# Varying a helical minibinder against a Shewanella ABM domain

The starting design is a 64-residue minibinder that rests its first and third helices against an ABM domain-containing protein from Shewanella. All structures and binding effects here, however plausible, are computed rather than measured.

Target sequence: MKITVFAQIKAHSGQSDALFNILKQLVSDTHTEAGCVEYTLHRSLDNANHFWMYEVWQSQAALDAHMASHHFNAFVVASEALVEKVEIHKSYAC

Starting binder: SEEDERIQKASLAELQRRIPGKNFEEMKETVEEMIEELRPVVSYALAEKIRRILDFFLKKIFPP

A model of the two together, with the target as the first chain:
């Protein structure tokens, strides 16, 4: 069953351009994963410090593989100082 | 530093090994246990950075 993820990621004030650059790299790396159906970065029209990642994965196993990947773990380490808040919502299309 | 980054990545890998069979509350306790294991061998600042990294990862696994 495909898994949909809506991730909201809020940068610290003054860090949004740096966060944007590493999010773009994450998008590029994530598209190489066979289990990735959709991985699209969105930037808020109301607040340039706010981002959403719209993700669709072939299965829970595909999402698990993404979260275990070198590029995702490198992103987590690199983004820690830049991110003020994150909210993650998992769903399925029905 | 390069050593700090290695410790951060190792901590994230270890957290992932401890996930099977646990719910969110149990994993929050696991984060605290891992931080306490690190306190005697890493600086306070590094331990807190690792906590933030682990908490960020858990939010990806366990939706609100």
């Amino acid at each position: 069953m495909k898994i949909t993820v809506f991730a909201q990621i809020k940068a610290h004030s003054g860090q949004s351009d740096a966060l944007f650059n590493i999010l773009k790299q994450l998008v590029s790396d994530t598209h190489t994963e066979a289990g990735c159906v959709e991985y699209t970065l969105h930037r808020s029209l109301d607040n340039a410090n706010h981002f959403w990642m719209y993700e669709v994965w072939q299965s829970q196993a595909a999402l698990d593989a993404h979260m275990a990947s070198h590029h995702f773990n490198a992103f987590v380490v690199a983004s820690e100082a830049l991110v003020e808040k994150v909210e993650i919502h998992k769903s399925y299309a029905c | 530093s390069e050593e700090d980054e290695r410790i951060q990545k190792a901590s994230l890998a270890e957290l992932q090994r401890r996930i099977p069979g646990k719910n969110f509350e149990e994993m929050k306790e696991t984060v605290e246990e891992m931080i306490e294991e690190l306190r005697p061998v890493v600086s306070y600042a590094l331990a807190e950075k690792i906590r933030r990294i682990l908490d960020f990862f858990l939010k990806k696994i366990f939706p609100p």

On the binder's third helix, Ile53, Phe56, Phe57, Lys60 and Ile61 cover a hydrophobic target patch that includes Met67, Phe72, Val76 and Val86. Arg52 forms a salt bridge with target Glu80, and Lys60 another with target Glu55. From the first helix, Gln8 and Leu12 add packing, while Gln16 hydrogen-bonds to target Asn73.

Each step alters the reference, the best binder so far. Residues numbered above 64 always belong to the target.

## Step 1: Phenylalanine 57 to tyrosine, lysine 60 to arginine

What do two conservative substitutions do?

Result: The variant ranks far better and becomes the reference. Tyr57 keeps the ring's packing, adds Val76 and hydrogen-bonds to the Met67 backbone. Arg60 lies against Phe72 and Val86, without the salt bridge to target Glu55. The new hydrogen bond plausibly helps, but neither substitution is isolated.

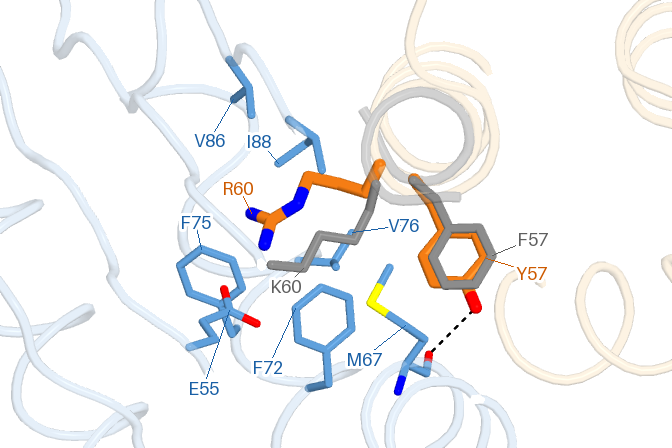
Tyr57 and Arg60 near target Met67 and Phe72, with old side chains gray, new ones orange and target residues blue. Throughout, dashed lines are the polar contacts of just the one model drawn; the description keeps to bonds found in a majority of the models.

## Step 2: Glutamine 8 to methionine, proline 63 to serine

How do the interface's edges respond?

Result: This pair ranks worse. Met8 still meets Val77 and Ser63 still meets Ile88, but Gln16 loses its hydrogen bond to Met67, suggesting an indirect cost.

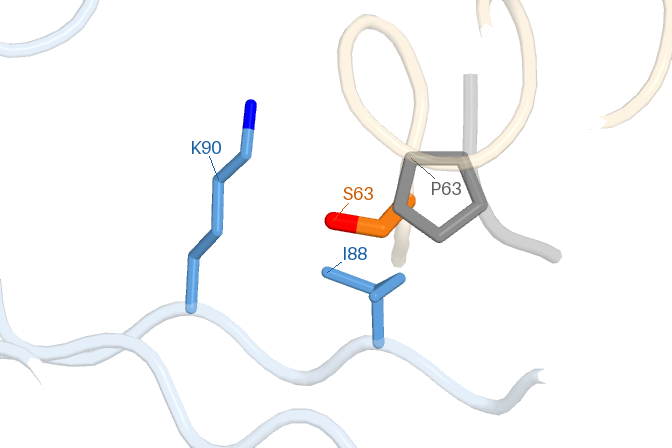
Proline 63 to serine, beside target Ile88 and Lys90.

## Step 3: Leucine 12 to aspartate, tyrosine 57 to arginine

What happens with charges around Val76?

Result: The design is far inferior by the score, with no reliable placement. Leu12 and Tyr57 both covered Val76, where burying charge is probably costly.

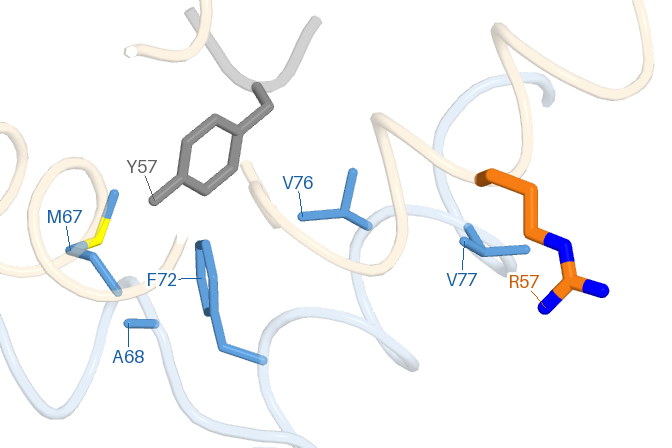
Tyrosine 57 to arginine, overlaid on the reference pose near target Met67 and Val76.

## Step 4: Glutamine 16 to leucine, arginine 52 to methionine

And if two polar contacts turn hydrophobic?

Result: A much weaker binder is expected, and its position is uncertain. Leucine cannot supply Gln16's hydrogen bonds to Met67 and Asn73, nor methionine Arg52's salt bridge.

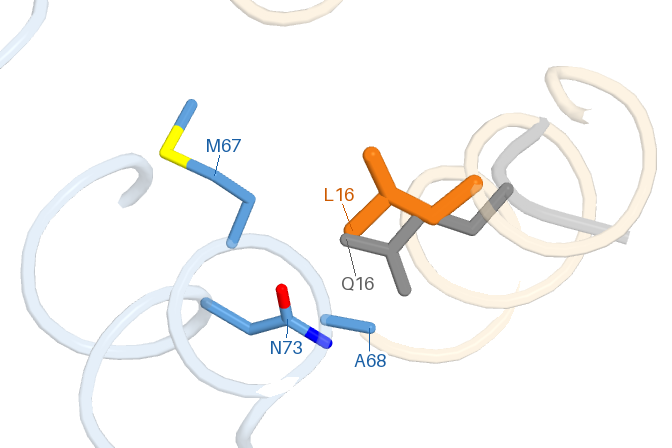
Glutamine 16 to leucine, overlaid on the reference pose near target Met67 and Asn73.

## Step 5: Glutamate 5 to arginine

Does charge matter outside the contact patch?

Result: The reversal ranks far worse. Neither side chain steadily touches the target from this first-helix position. Phe56 loses Glu80 and Tyr57 loses Val76, but the contacts do not reveal why.

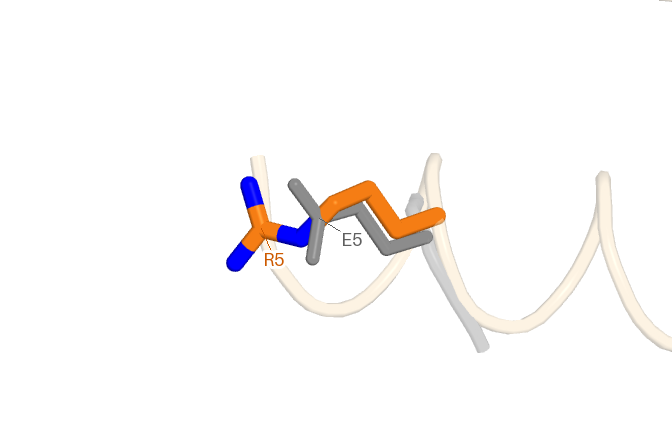
Glutamate 5 to arginine, with no target residue nearby.

## Step 6: Phenylalanine 56 to tyrosine, isoleucine 61 to tryptophan

How does the third helix take larger side chains?

Result: It ranks far worse, without a dependable pose. Phe56 sat among target valines and Ile61 against Met67, where an added hydroxyl or bulky indole may fit poorly.

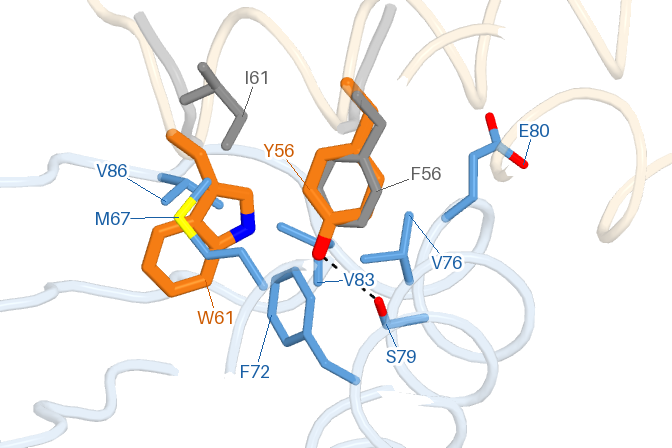
Tyr56 and Trp61 substitutions near target Met67, Val76 and Val83.

## Step 7: Glutamine 16 to lysine, arginine 52 to tyrosine

What if a positive charge moves between helices?

Result: The variant is inferior by the score. Tyr52 trades the salt bridge for broader packing and a hydrogen bond to Ser79. The binder shifts, however, and Gln8, Leu12 and position 16 lose their contacts, which may outweigh that gain.

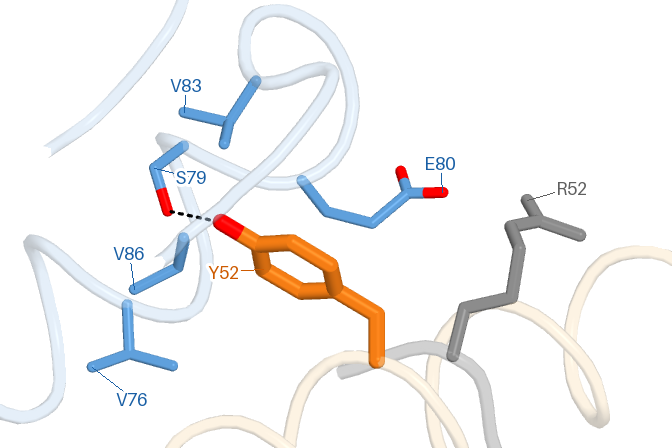
Arginine 52 to tyrosine, near target Ser79 and Glu80.

## Step 8: Glutamine 8 to leucine, arginine 52 to lysine

How does a different cation fare beside Glu80?

Result: This design ranks far worse. Leu8 keeps Val77, while Lys52 touches Glu80 without a salt bridge, and nearby third-helix packing thins. Arginine's reach may matter, though Leu8 could share the blame.

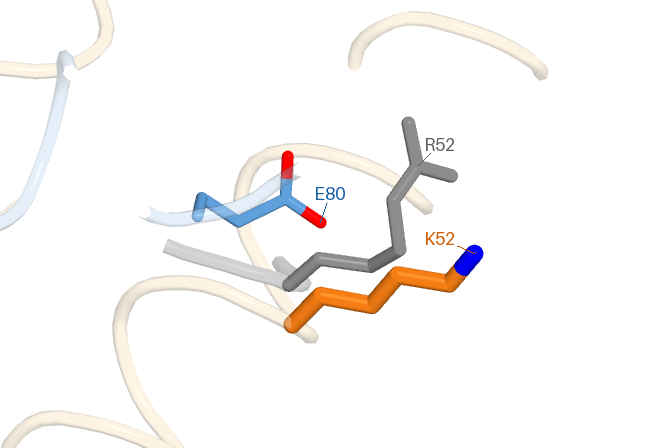
Arginine 52 to lysine, beside target Glu80.

## Step 9: Isoleucine 53 to threonine

Does a smaller branched residue suit this spot?

Result: Binding is predicted to be much weaker. Ile53 rested on Val77 and Glu80, which threonine only grazes, suggesting that hydrophobic bulk is needed here.

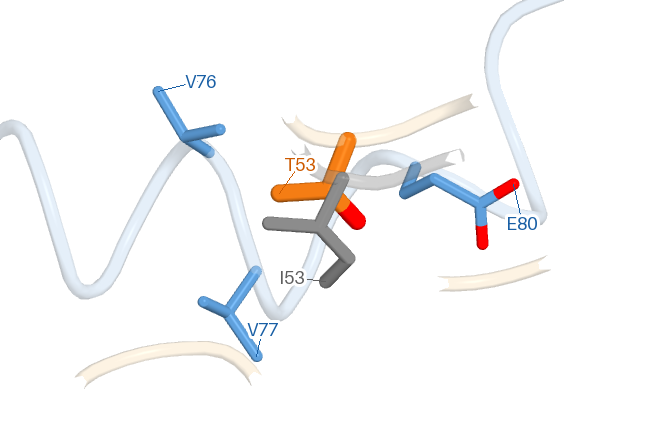
Isoleucine 53 to threonine, near target Val76, Val77 and Glu80.

## Step 10: Isoleucine 53 to arginine, phenylalanine 56 to aspartate

What about opposite charges in the interface's center?

Result: They rank far worse, leaving the docking uncertain. The original side chains covered Val76, Val77, Val83 and Val86, which offer charged groups little compensation for shedding water.

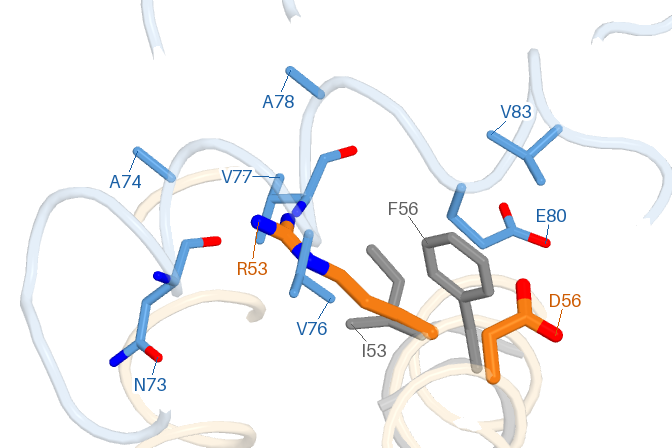
Arg53 and Asp56 substitutions overlaid on the reference pose near target Val76, Val77 and Glu80.

## Step 11: Phenylalanine 56 to asparagine

How does an amide compare with the ring?

Result: Asparagine is far inferior by the score, and no trustworthy pose emerges. Small and polar, it probably cannot replace the ring's packing against Val76, Val83 and Val86.

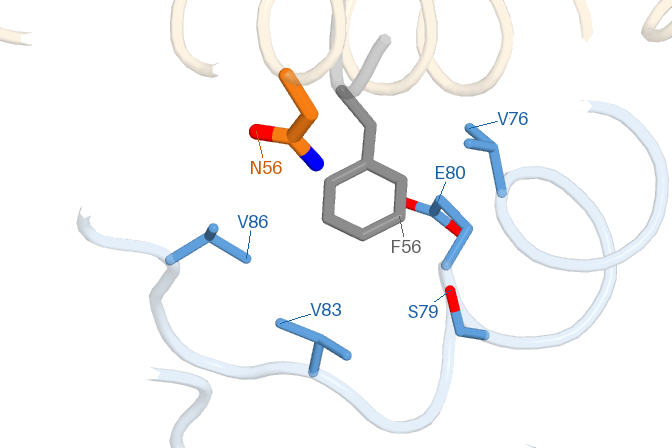
Phenylalanine 56 to asparagine, near target Val76, Val83 and Val86.

## Step 12: Glutamine 8 to leucine, arginine 60 to lysine

What happens when Leu8 accompanies the original lysine?

Result: The combination ranks far worse and cannot be placed reliably. Gln8 touched Val77, and Arg60 met Phe72 and Val86. Leu8 also featured in step 8, but its own effect remains unknown.

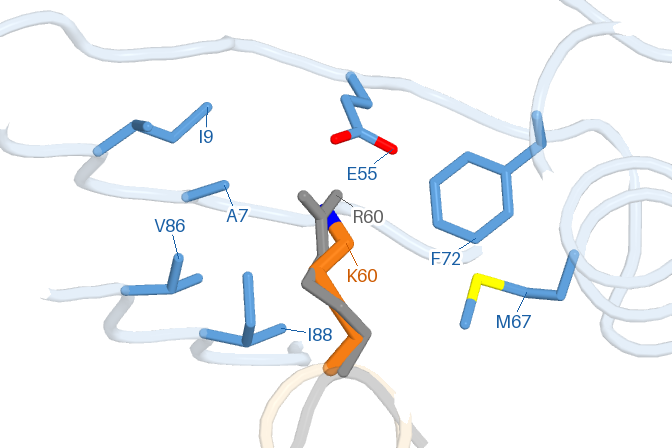
Arginine 60 to lysine, near target Glu55, Phe72 and Val86.

## Step 13: Tyrosine 57 to threonine

Can a shorter side chain carry the hydroxyl?

Result: This is expected to be a much weaker binder. Thr57 merely brushes Val76, losing the Met67 hydrogen bond and Phe72 packing. The ring apparently provides both surface and reach.

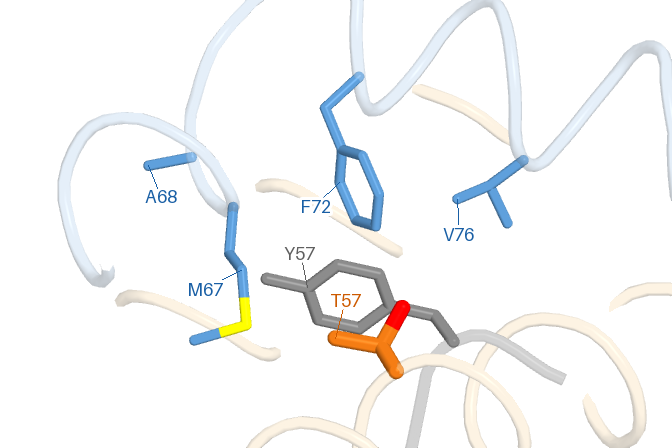
Tyrosine 57 to threonine, near target Met67, Phe72 and Val76.

## Step 14: Glutamine 16 to histidine

Will another hydrogen-bonding residue serve?

Result: Histidine ranks far worse, with the binder's placement unresolved. Its rigid ring may be unable to span the Met67 backbone and Asn73 as glutamine's amide does.

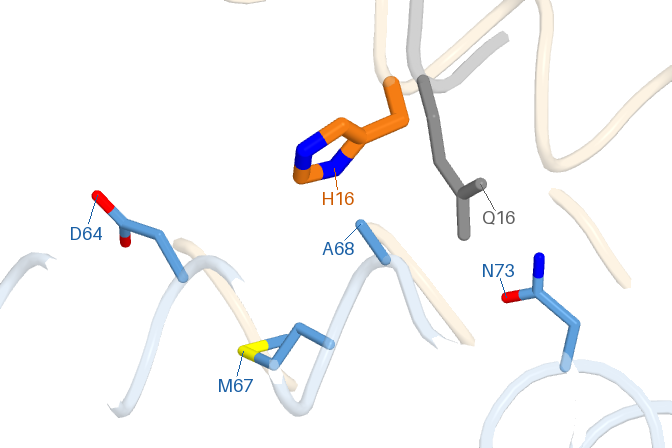
Glutamine 16 to histidine, near target Met67, Ala68 and Asn73.

## Step 15: Tyrosine 57 to arginine, isoleucine 61 to leucine

How does Met67 take to new neighbors?

Result: By the score the pair is far inferior, and its pose is doubtful. Both original residues contacted Met67. As in step 3, charge at position 57 is a plausible but unisolated cause.

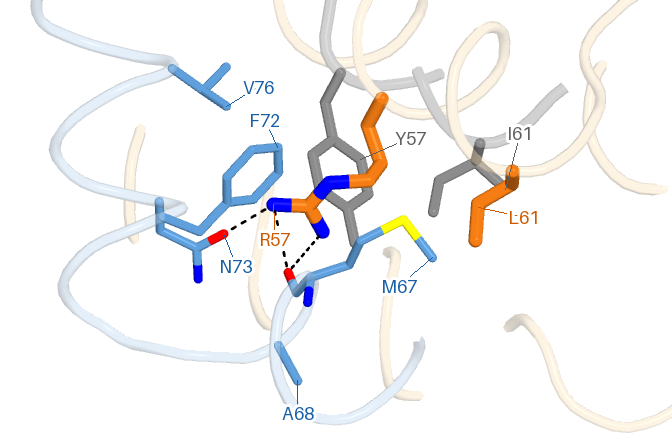
Arg57 and Leu61 substitutions near target Met67 and Phe72.

## Step 16: Lysine 9 to arginine

Does the choice of cation matter on the first helix?

Result: The ranking is essentially unchanged, and the reference stays. Both residues lean on Ala74 and carry the same charge.

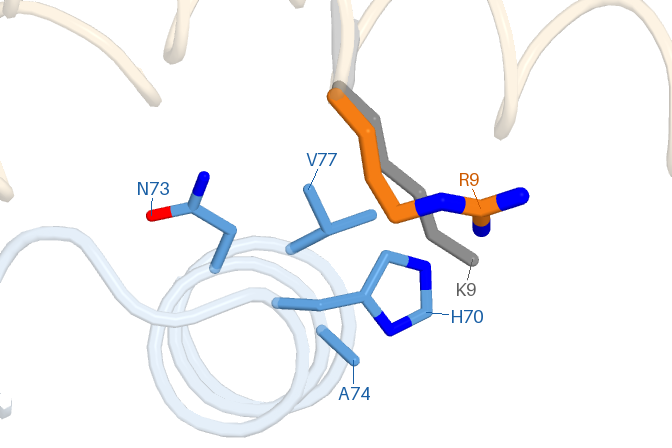
Lysine 9 to arginine, near target Asn73 and Ala74.

## Step 17: Phenylalanine 62 to asparagine

What does a polar residue do in the tail loop?

Result: It ranks better and is carried forward. Neither residue holds a steady target contact, so the interface offers no clear explanation.

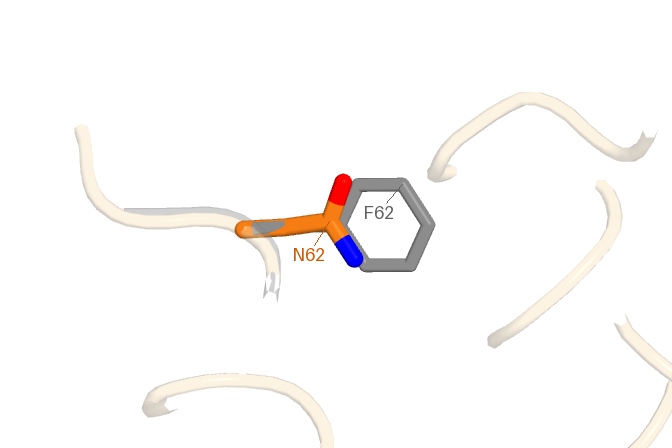
Phenylalanine 62 to asparagine, with no target residue nearby.

## Step 18: Alanine 13 to leucine, proline 63 to phenylalanine

Is more hydrophobic bulk useful at the margins?

Result: The variant ranks worse. Leu13, like alanine, only skims Asn73, while Phe63 loosens proline's contact with Ile88, and Gln16 loses Ala68. The extra bulk seems to add no packing.

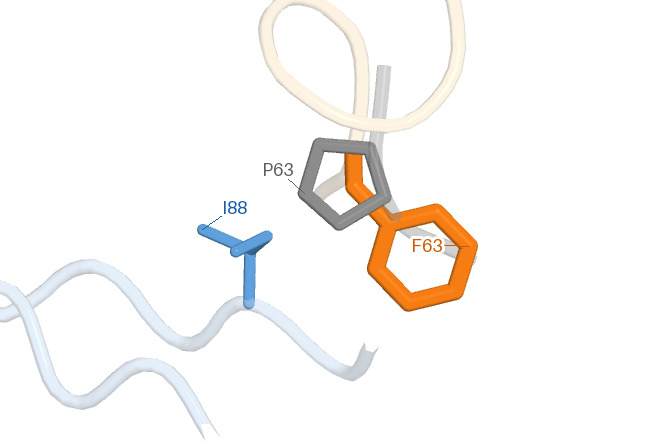
Proline 63 to phenylalanine, beside target Ile88.

## Step 19: Lysine 9 to leucine, arginine 60 to leucine

What if leucines replace two positive charges?

Result: The design is far superior by the score and becomes the reference. Leu9 exchanges Ala74 for Asn73 and Val77. Leu60 keeps Phe72 and Val86, whose nonpolar surfaces probably prefer an uncharged partner. Ile61 and Asn62 also gain hydrogen bonds to the target strand, at Lys90 and Ile88 respectively. Either leucine, or both, could be responsible.

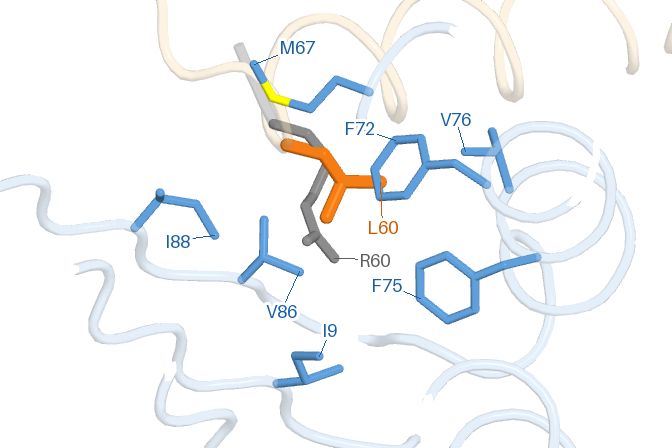
Arginine 60 to leucine, near target Phe72, Val86 and Ile88.

## What this target wants

The best design carries Leu9, Tyr57, Leu60 and Asn62. It ranks far better than the start, and its interface is confidently predicted.

Final binder: SEEDERIQLASLAELQRRIPGKNFEEMKETVEEMIEELRPVVSYALAEKIRRILDFYLKLINPP

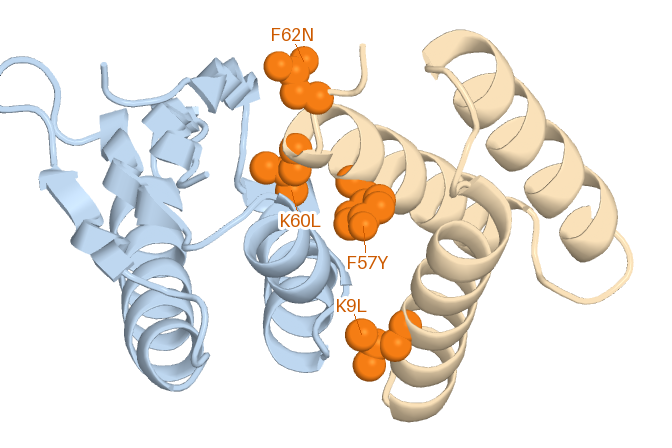
The final complex, with the target pale blue, the binder pale orange and side chains that differ from the start as orange spheres.

The predictions favor a hydrophobic third-helix face: Ile53 on target Val77, Phe56 against Val76 and Val83, Leu60 on Phe72 and Val86, and Ile61 on Met67. Tyr57 combines aromatic packing with a hydrogen bond to the Met67 backbone, while Gln8, Leu9 and Leu12 extend the packing from the first helix.

Around that face, they favor specific polar partners: glutamine at 16 for target Met67 and Asn73, asparagine at 62 beside Ile88 and, judging only from paired substitutions, arginine at 52 for Glu80.

They disfavor small polar residues at binder positions 53, 56 and 57, histidine at 16 and arginine at 5. Paired substitutions also caution against charge in the hydrophobic center and extra bulk at positions 56, 61 and 63.